# Designing a minibinder for a strand edge and its neighboring helix

How can a small protein satisfy an exposed strand backbone while also fitting the nonpolar and charged side chains beside it? That is the problem at this site on an archaeal dinitrogenase iron-molybdenum cofactor biosynthesis domain-containing protein. All structures and binding outcomes here are computed rather than measured.

Target: MTGDKGRVAISATGASIEGEMDHHFGRCRCFAIAEGEHMLTIENTARDASEGAGVKAAQLMIDNRVDVVITGSLGPKASQVLEEAGIRSFVGISGKVADVLERYRKGRLEASSGDSRDRDVQRKDRDDSLRTH

Starting binder: SPPGGVSISAYEDENGRYGVVITVRGQRYVLPPEAPFSSESMMRWAARFLLERYRDPEIRREIRRYARRQIRRIRRLERAQ

Folding the sequences together gives this model.
Amino acid sequence: MTGDKGRVAISATGASIEGEMDHHFGRCRCFAIAEGEHMLTIENTARDASEGAGVKAAQLMIDNRVDVVITGSLGPKASQVLEEAGIRSFVGISGKVADVLERYRKGRLEASSGDSRDRDVQRKDRDDSLRTH
Amino acid sequence: SPPGGVSISAYEDENGRYGVVITVRGQRYVLPPEAPFSSESMMRWAARFLLERYRDPEIRREIRRYARRQIRRIRRLERAQ
């Protein structure tokens, strides 16, 4: 149905579709945004933010009406922003942008933790409660 | 200078192929040569992509003007083949 209809953003090292993914969602150089047979690349204006790069990059996805994010590493706050906006994410992905897009469209894309039994829940937010005195 | 903060420039990749950078309110969008940038379909899609993003009438006029100019250029190049 639908892998082909959405607007997909892939964190990338440059504008070339034959180039490599960039690993870090918030600090990547740019995003390749594909829809159907078309694509363009947007600069990641969040990359040099002094703080909150991941959240700012997630807002960039929202502003450009992205439906799916594919990246190597995604922080928990950025993940929450994407989820609240209804944007699906695939994490732990690497390779060439063109290859990754093709795998996604064929339903063959797997996150590094893509099985149903995620090993660990990242609960660093719970550790913030230790500062409550 | 463009009103509303739209600017457009060409760039040449390492293989001598032509791409386009569009900047709108400081946001850079790149249409790379190996994507189907040189096709009318690609240019029409890119224009729609940007028009979905921006509501300012002045920015929208600049986007439409650029798209029309590029489509005319693409059609001329296709006739020359």
């Amino acid at each position: 149905m639908t892998g082909d209809k959405g607007r997909v953003a892939i964190s990338a090292t440059g504008a070339s579709i034959e180039g490599e993914m960039d690993h870090h969602f918030g600090r990547c150089r740019c995003f390749a945004i594909a829809e159907g047979e078309h694509m363009l690349t947007i600069e990641n204006t969040a990359r040099d933010a002094s703080e909150g790069a991941g959240v700012k990059a997630a807002q960039l996805m929202i502003d450009n009406r992205v439906d799916v994010v594919i990246t190597g590493s995604l922080g928990p706050k950025a993940s929450q922003v994407l989820e609240e906006a209804g944007i699906r994410s695939f994490v732990g992905i690497s390779g060439k942008v063109a290859d990754v897009l093709e795998r996604y469209r064929k339903g063959r894309l797997e996150a590094s933790s893509g099985d149903s039994r995620d090993r660990d829940v990242q609960r660093k937010d719970r550790d913030d409660s230790l500062r409550t005195h | 200078s463009p009103p509303g903060g739209v600017s457009i420039s060409a760039y040449e990749d390492e293989n001598g192929r032509y791409g386009v950078v569009i900047t709108v309110r400081g946001q850079r969008y790149v249409l790379p040569p190996e994507a189907p940038f040189s096709s009318e379909s690609m240019m029409r899609w890119a224009a729609r992509f940007l028009l979905e993003r921006y509501r300012d009438p002045e920015i929208r006029r600049e986007i439409r003007r650029y798209a029309r100019r590029q489509i005319r250029r693409i059609r001329r190049l296709e006739r020359a083949q």

The 81-residue binder pairs its third strand with target T41 and E43, and lays its first helix across the adjoining surface. Each design is made from the running best and compared with it. Replacements are always in the binder.

## The pairing strand and first helix

Binder R28 shares a backbone hydrogen bond and salt bridge with target E43, L31 rests on target L40, and E52 forms a salt bridge with target R7. Does the R28D, L31Y, E52T design hold the target more tightly?

Result: Seemingly not; its predicted grip loosens greatly. No reliable pose emerges. Disrupted charge pairing may contribute, but the replacements cannot be separated.

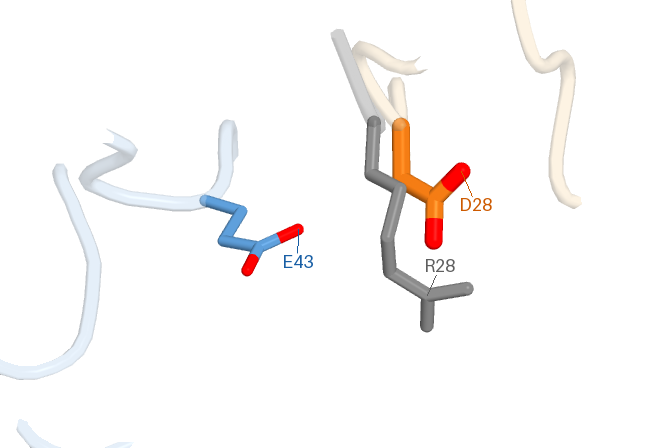
R28D beside target E43, with the old side chain gray, the new one orange and the target blue. These views use one predicted model apiece and draw its polar contacts as dashes; a bond that most other predictions lack is treated as absent in the text.

Binder Y29 lies against target I42, and E52 against target R7 and R65. How would you describe the impact of Y29R with E52I?

Result: Strongly negative, the prediction says. Without a trustworthy pose, contacts cannot explain why.

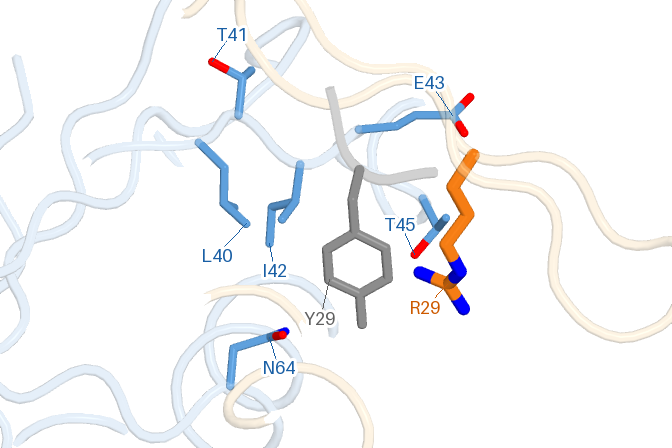
Y29R, laid onto the earlier pose, with target L40, T41, I42, E43, T45 and N64.

Binder F49, in the helix, nestles among target R7, I33, L40 and N64. Does F49M improve or worsen binding?

Result: It improves predicted binding and becomes the running best. Methionine touches the same residues; its flexible nonpolar chain may fit them more comfortably.

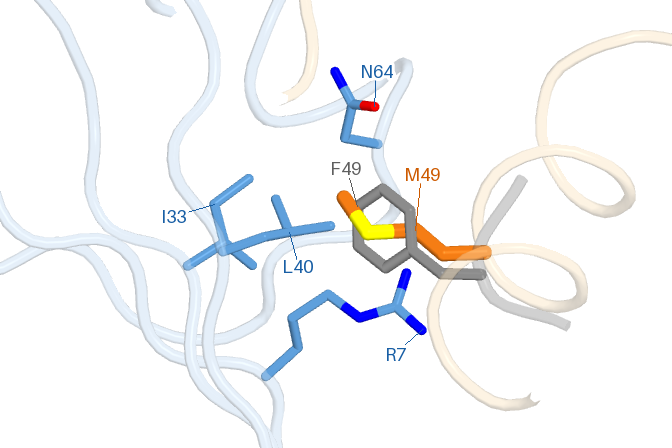
F49M among target R7, I33, L40 and N64.

## Around the interface rim

Binder S38, in a loop, has no lasting target contact, and M42 in the helix grazes target H38 and M39. What happens with S38I and M42K?

Result: Predicted binding improves, and both are carried forward. I38 makes no steady contact and K42 still only grazes, so the contacts leave the gain unexplained.

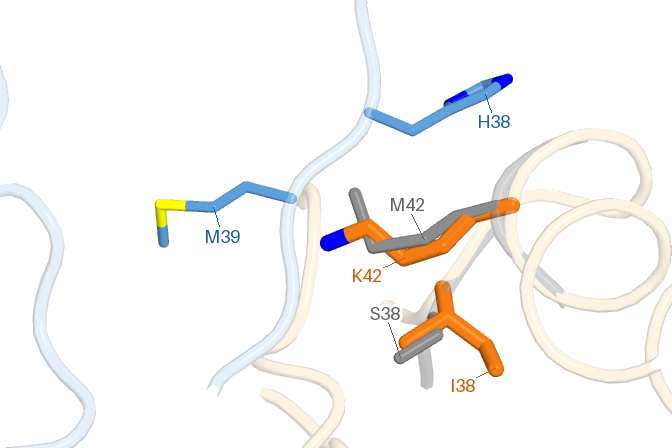
M42K and S38I with target H38 and M39.

Binder P32, in a loop, brushes target A15, M39 and L40; K42 brushes target H38 and M39; E52 pairs with target R7. Does the P32Q, K42H, E52F design hold on more tightly?

Result: Seemingly not; its modelled grip stays similar, and the running best stands. H42 meets target H38 and hydrogen-bonds to the M39 backbone, while F52 loses the salt bridge. Gain and loss may cancel.

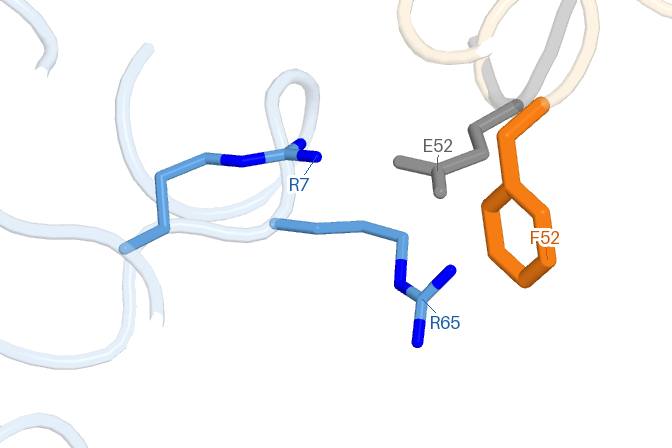
E52F beside target R7 and R65.

Binder Y11, on the first strand, makes no steady target contact. How would you describe the impact of Y11F?

Result: Negligible, by prediction, and it is not kept. Binder P32 now leans on target M39, but F11 remains out of contact, suggesting the hydroxyl matters little.

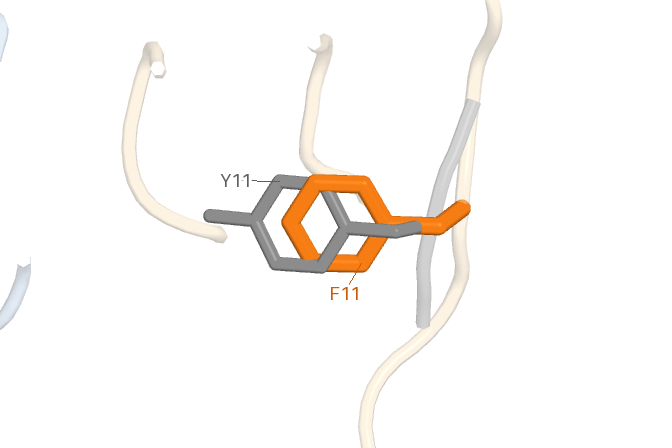
Y11F, with no target residue close enough to draw.

## Along the strand edge

Binder Q27 hydrogen-bonds to the backbone of target E43, and S41 skims target E37 and H38. Do Q27R and S41N improve or worsen binding?

Result: They sharply worsen predicted binding. R27 reaches target I42, L60 and T45 but loses the bond to E43, and binder Y29 loses its contacts with target L40 and N64. The longer side chain may unsettle the strand, though S41N could contribute.

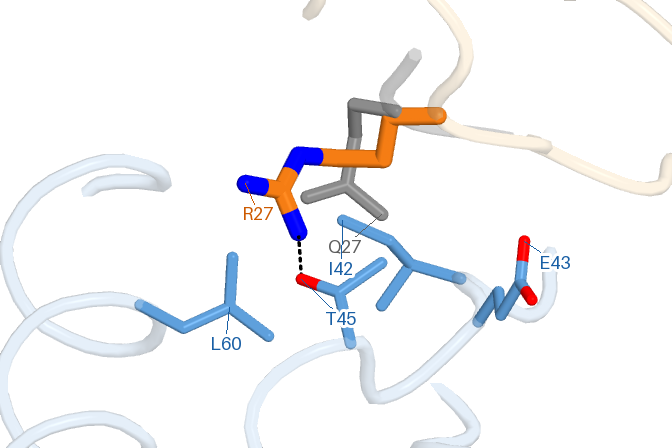
Q27R with target I42, E43, T45 and L60.

Binder Q27 and R28 both engage target E43. What happens when the binder carries Q27I and R28N?

Result: Predicted binding deteriorates. I27 touches target I42 and T45, but its side chain cannot hydrogen-bond. N28 keeps the backbone pairing without packing against target E43. Either loss could matter.

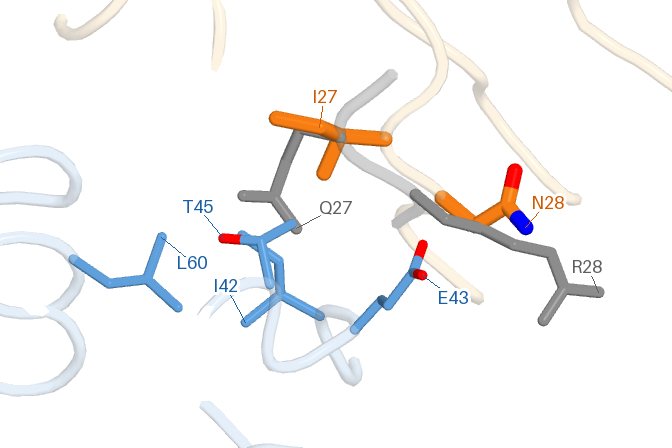
Q27I and R28N with target I42, E43, T45 and L60.

Binder Y29 covers target L40 and I42 and hydrogen-bonds to N64. Binder L31 also touches target L40, and E52 pairs with target R7. Does the Y29H, L31S, E52R design grip more tightly?

Result: Seemingly not; its computed grip is far looser, with no dependable pose. Reduced nonpolar cover and a positive charge near target R7 and R65 are plausible causes.

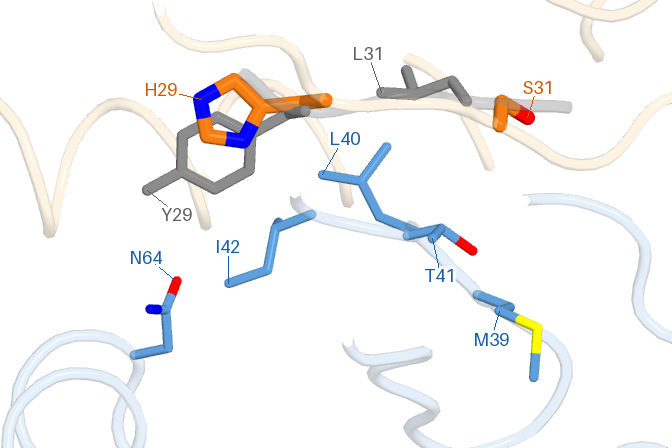
Y29H and L31S with target M39, L40, T41, I42 and N64.

Binder Y29 spans target L40, I42 and N64. How would you describe the impact of Y29Q alone?

Result: Strongly negative in the prediction. Of those partners, Q29 retains only I42. Binder R28 gains a salt bridge with target E43, while binder R53 loses one with target D63. Glutamine probably lacks the broad ring and reach this spot needs.

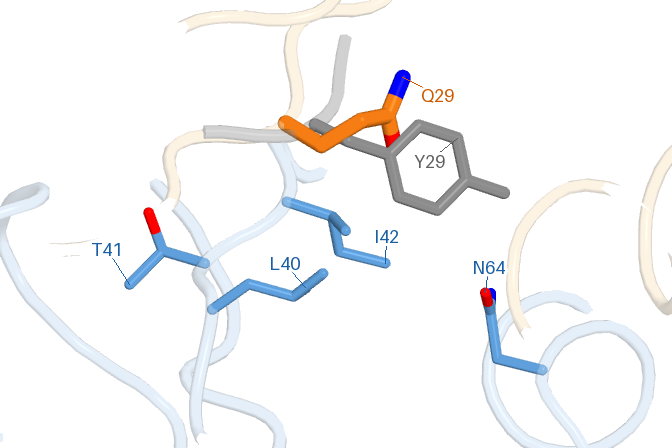
Y29Q with target L40, T41, I42 and N64.

## The helix face and supporting scaffold

Binder A35, in a loop, has no steady contact, S41 skims target E37 and H38, and M49 sits among target R7, I33, L40 and N64. Do A35K, S41E and M49F improve or worsen binding?

Result: Neither; the prediction looks neutral, and none is kept. E41 rests on target H38, and F49 retains methionine's partners. Since F49M helps alone, the other replacements may offset its reversal.

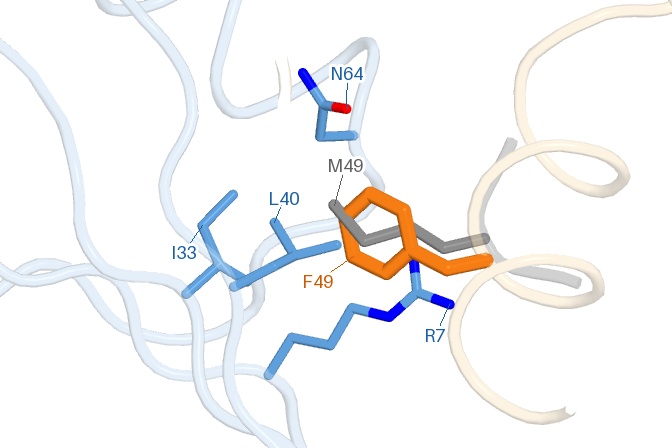
M49F among target R7, I33, L40 and N64.

Binder P3 in a loop, Y18 on the second strand and Y66 on the second helix all lack steady target contacts. What happens with P3A, Y18L and Y66L?

Result: Predicted binding improves, giving a new running best. None of the new residues engages the target either. An effect on the binder's own fold is possible, but no single replacement can be credited.

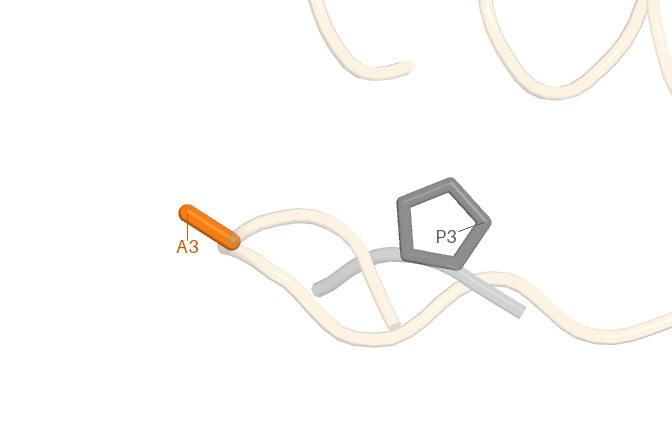
P3A, with the old binder laid onto the new pose and no target residue close enough to draw.

## Across the target's sheet

Binder R28 lies against target E43, their backbones hydrogen-bonded. Does the R28K design hold on more tightly?

Result: Seemingly not; its predicted grip stays similar, and R28 stays. Lysine preserves these contacts, so another long, positive side chain apparently serves as well.

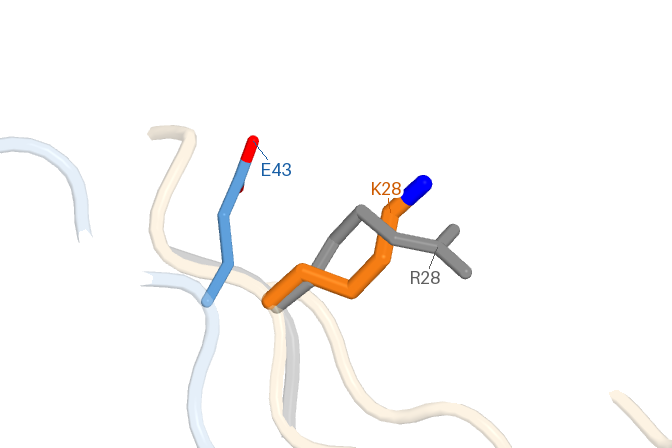
R28K beside target E43.

Binder W45, in the first helix, hydrogen-bonds to target E35 and covers E35, H38, M39 and L40. How would you describe the impact of W45F?

Result: Negligible, as modelled, so W45 remains. F45 loses the hydrogen bond and target M39, while binder R48 gains a salt bridge to target E35. Binder Y29 shifts its packing from target L40 to N64. The remaining aromatic cover and new charge pair may compensate.

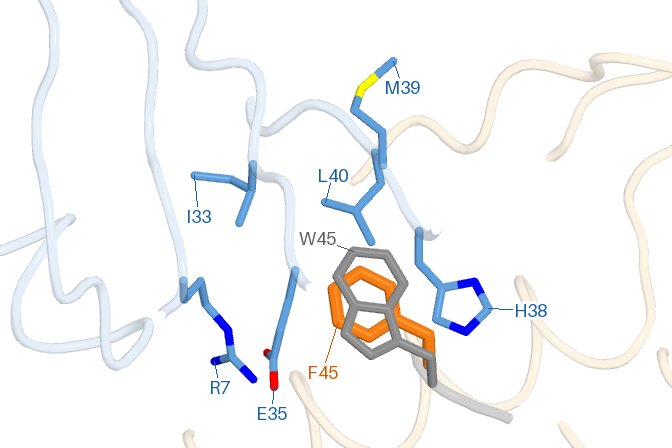
W45F with target R7, I33, E35, H38, M39 and L40.

Binder Y29 and L31 both cover target L40, with Y29 also bonding to target N64. Do Y29R and L31V improve or worsen binding?

Result: They greatly worsen predicted binding. R29 still touches target L40 and I42 but loses the hydrogen bond, and the shorter V31 scarcely reaches L40. Binder Q27, K42 and M49 also lose contacts, suggesting a wider loosening.

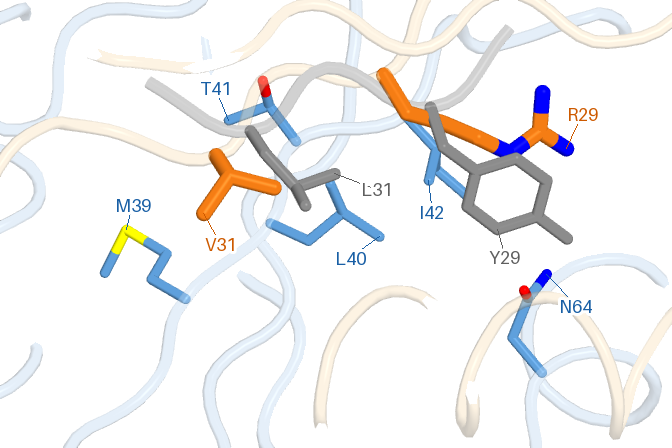
Y29R and L31V with target M39, L40, T41, I42 and N64.

Binder L31 sits against target L40. What happens with L31Y alone?

Result: Predicted binding deteriorates. Y31 keeps that contact, but binder Y29 loses its hydrogen bond to target N64. The bulkier ring may displace its neighbor.

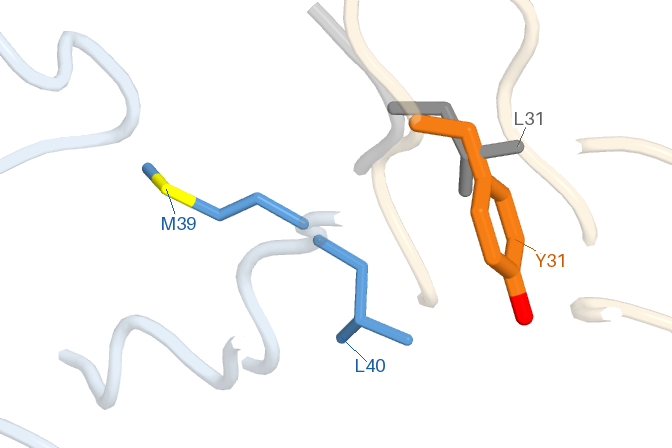
L31Y beside target M39 and L40.

Binder M49 fills the space among target R7, I33, L40 and N64. Does the M49Q design hold on more tightly?

Result: Seemingly not; its predicted grip loosens greatly. Q49 trades that packing for a hydrogen bond to target R7. Binder Y29 loses target L40 and N64, and binder E52 loses a backbone hydrogen bond with target R65. A polar amide probably suits this largely nonpolar patch poorly.

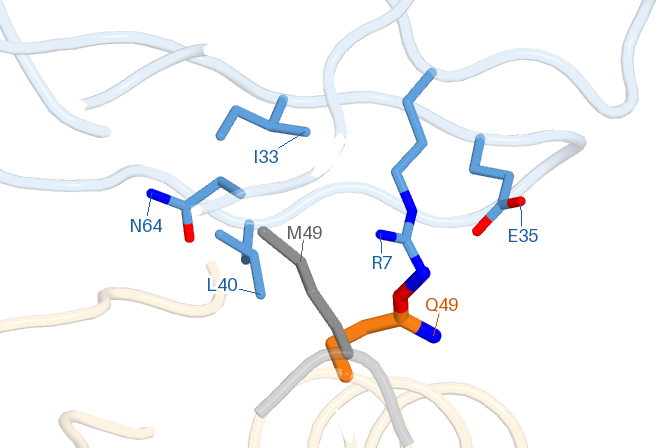
M49Q with target R7, I33, E35, L40 and N64.

## The whole interface

The best design overall carries P3A, Y18L, S38I, M42K, F49M and Y66L. It is predicted to bind far better than the start, with a confidently modelled interface.

Final binder: SPAGGVSISAYEDENGRLGVVITVRGQRYVLPPEAPFISESKMRWAARMLLERYRDPEIRREIRRLARRQIRRIRRLERAQ

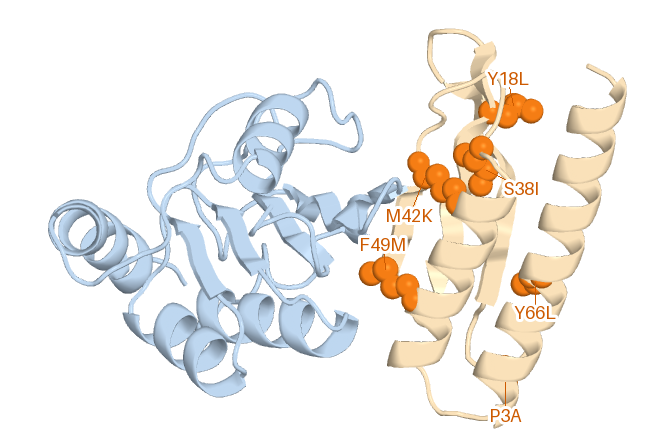
The final complex, with the target pale blue, the binder pale orange and side chains that differ from the start as orange spheres.

The predictions favor a binder strand whose positions 28 and 30 pair with the backbone of target E43 and T41. Along it, they favor hydrogen-bonding glutamine at 27, arginine or lysine at 28, leucine at 31 against target L40, and especially tyrosine at 29, spanning target L40, I42 and N64.

On the binder's helix, they favor an aromatic ring at 45 and a nonpolar side chain at 49, preferably methionine. Binder E52 and R53 complement target R7 and D63, though neither is tested alone.

The predictions argue against glutamine at 29 or 49, a bulky ring at 31 and, less certainly, giving up the Q27 hydrogen bond. Above all, they favor keeping target L40 snugly covered while preserving the hydrogen bonds along the strand.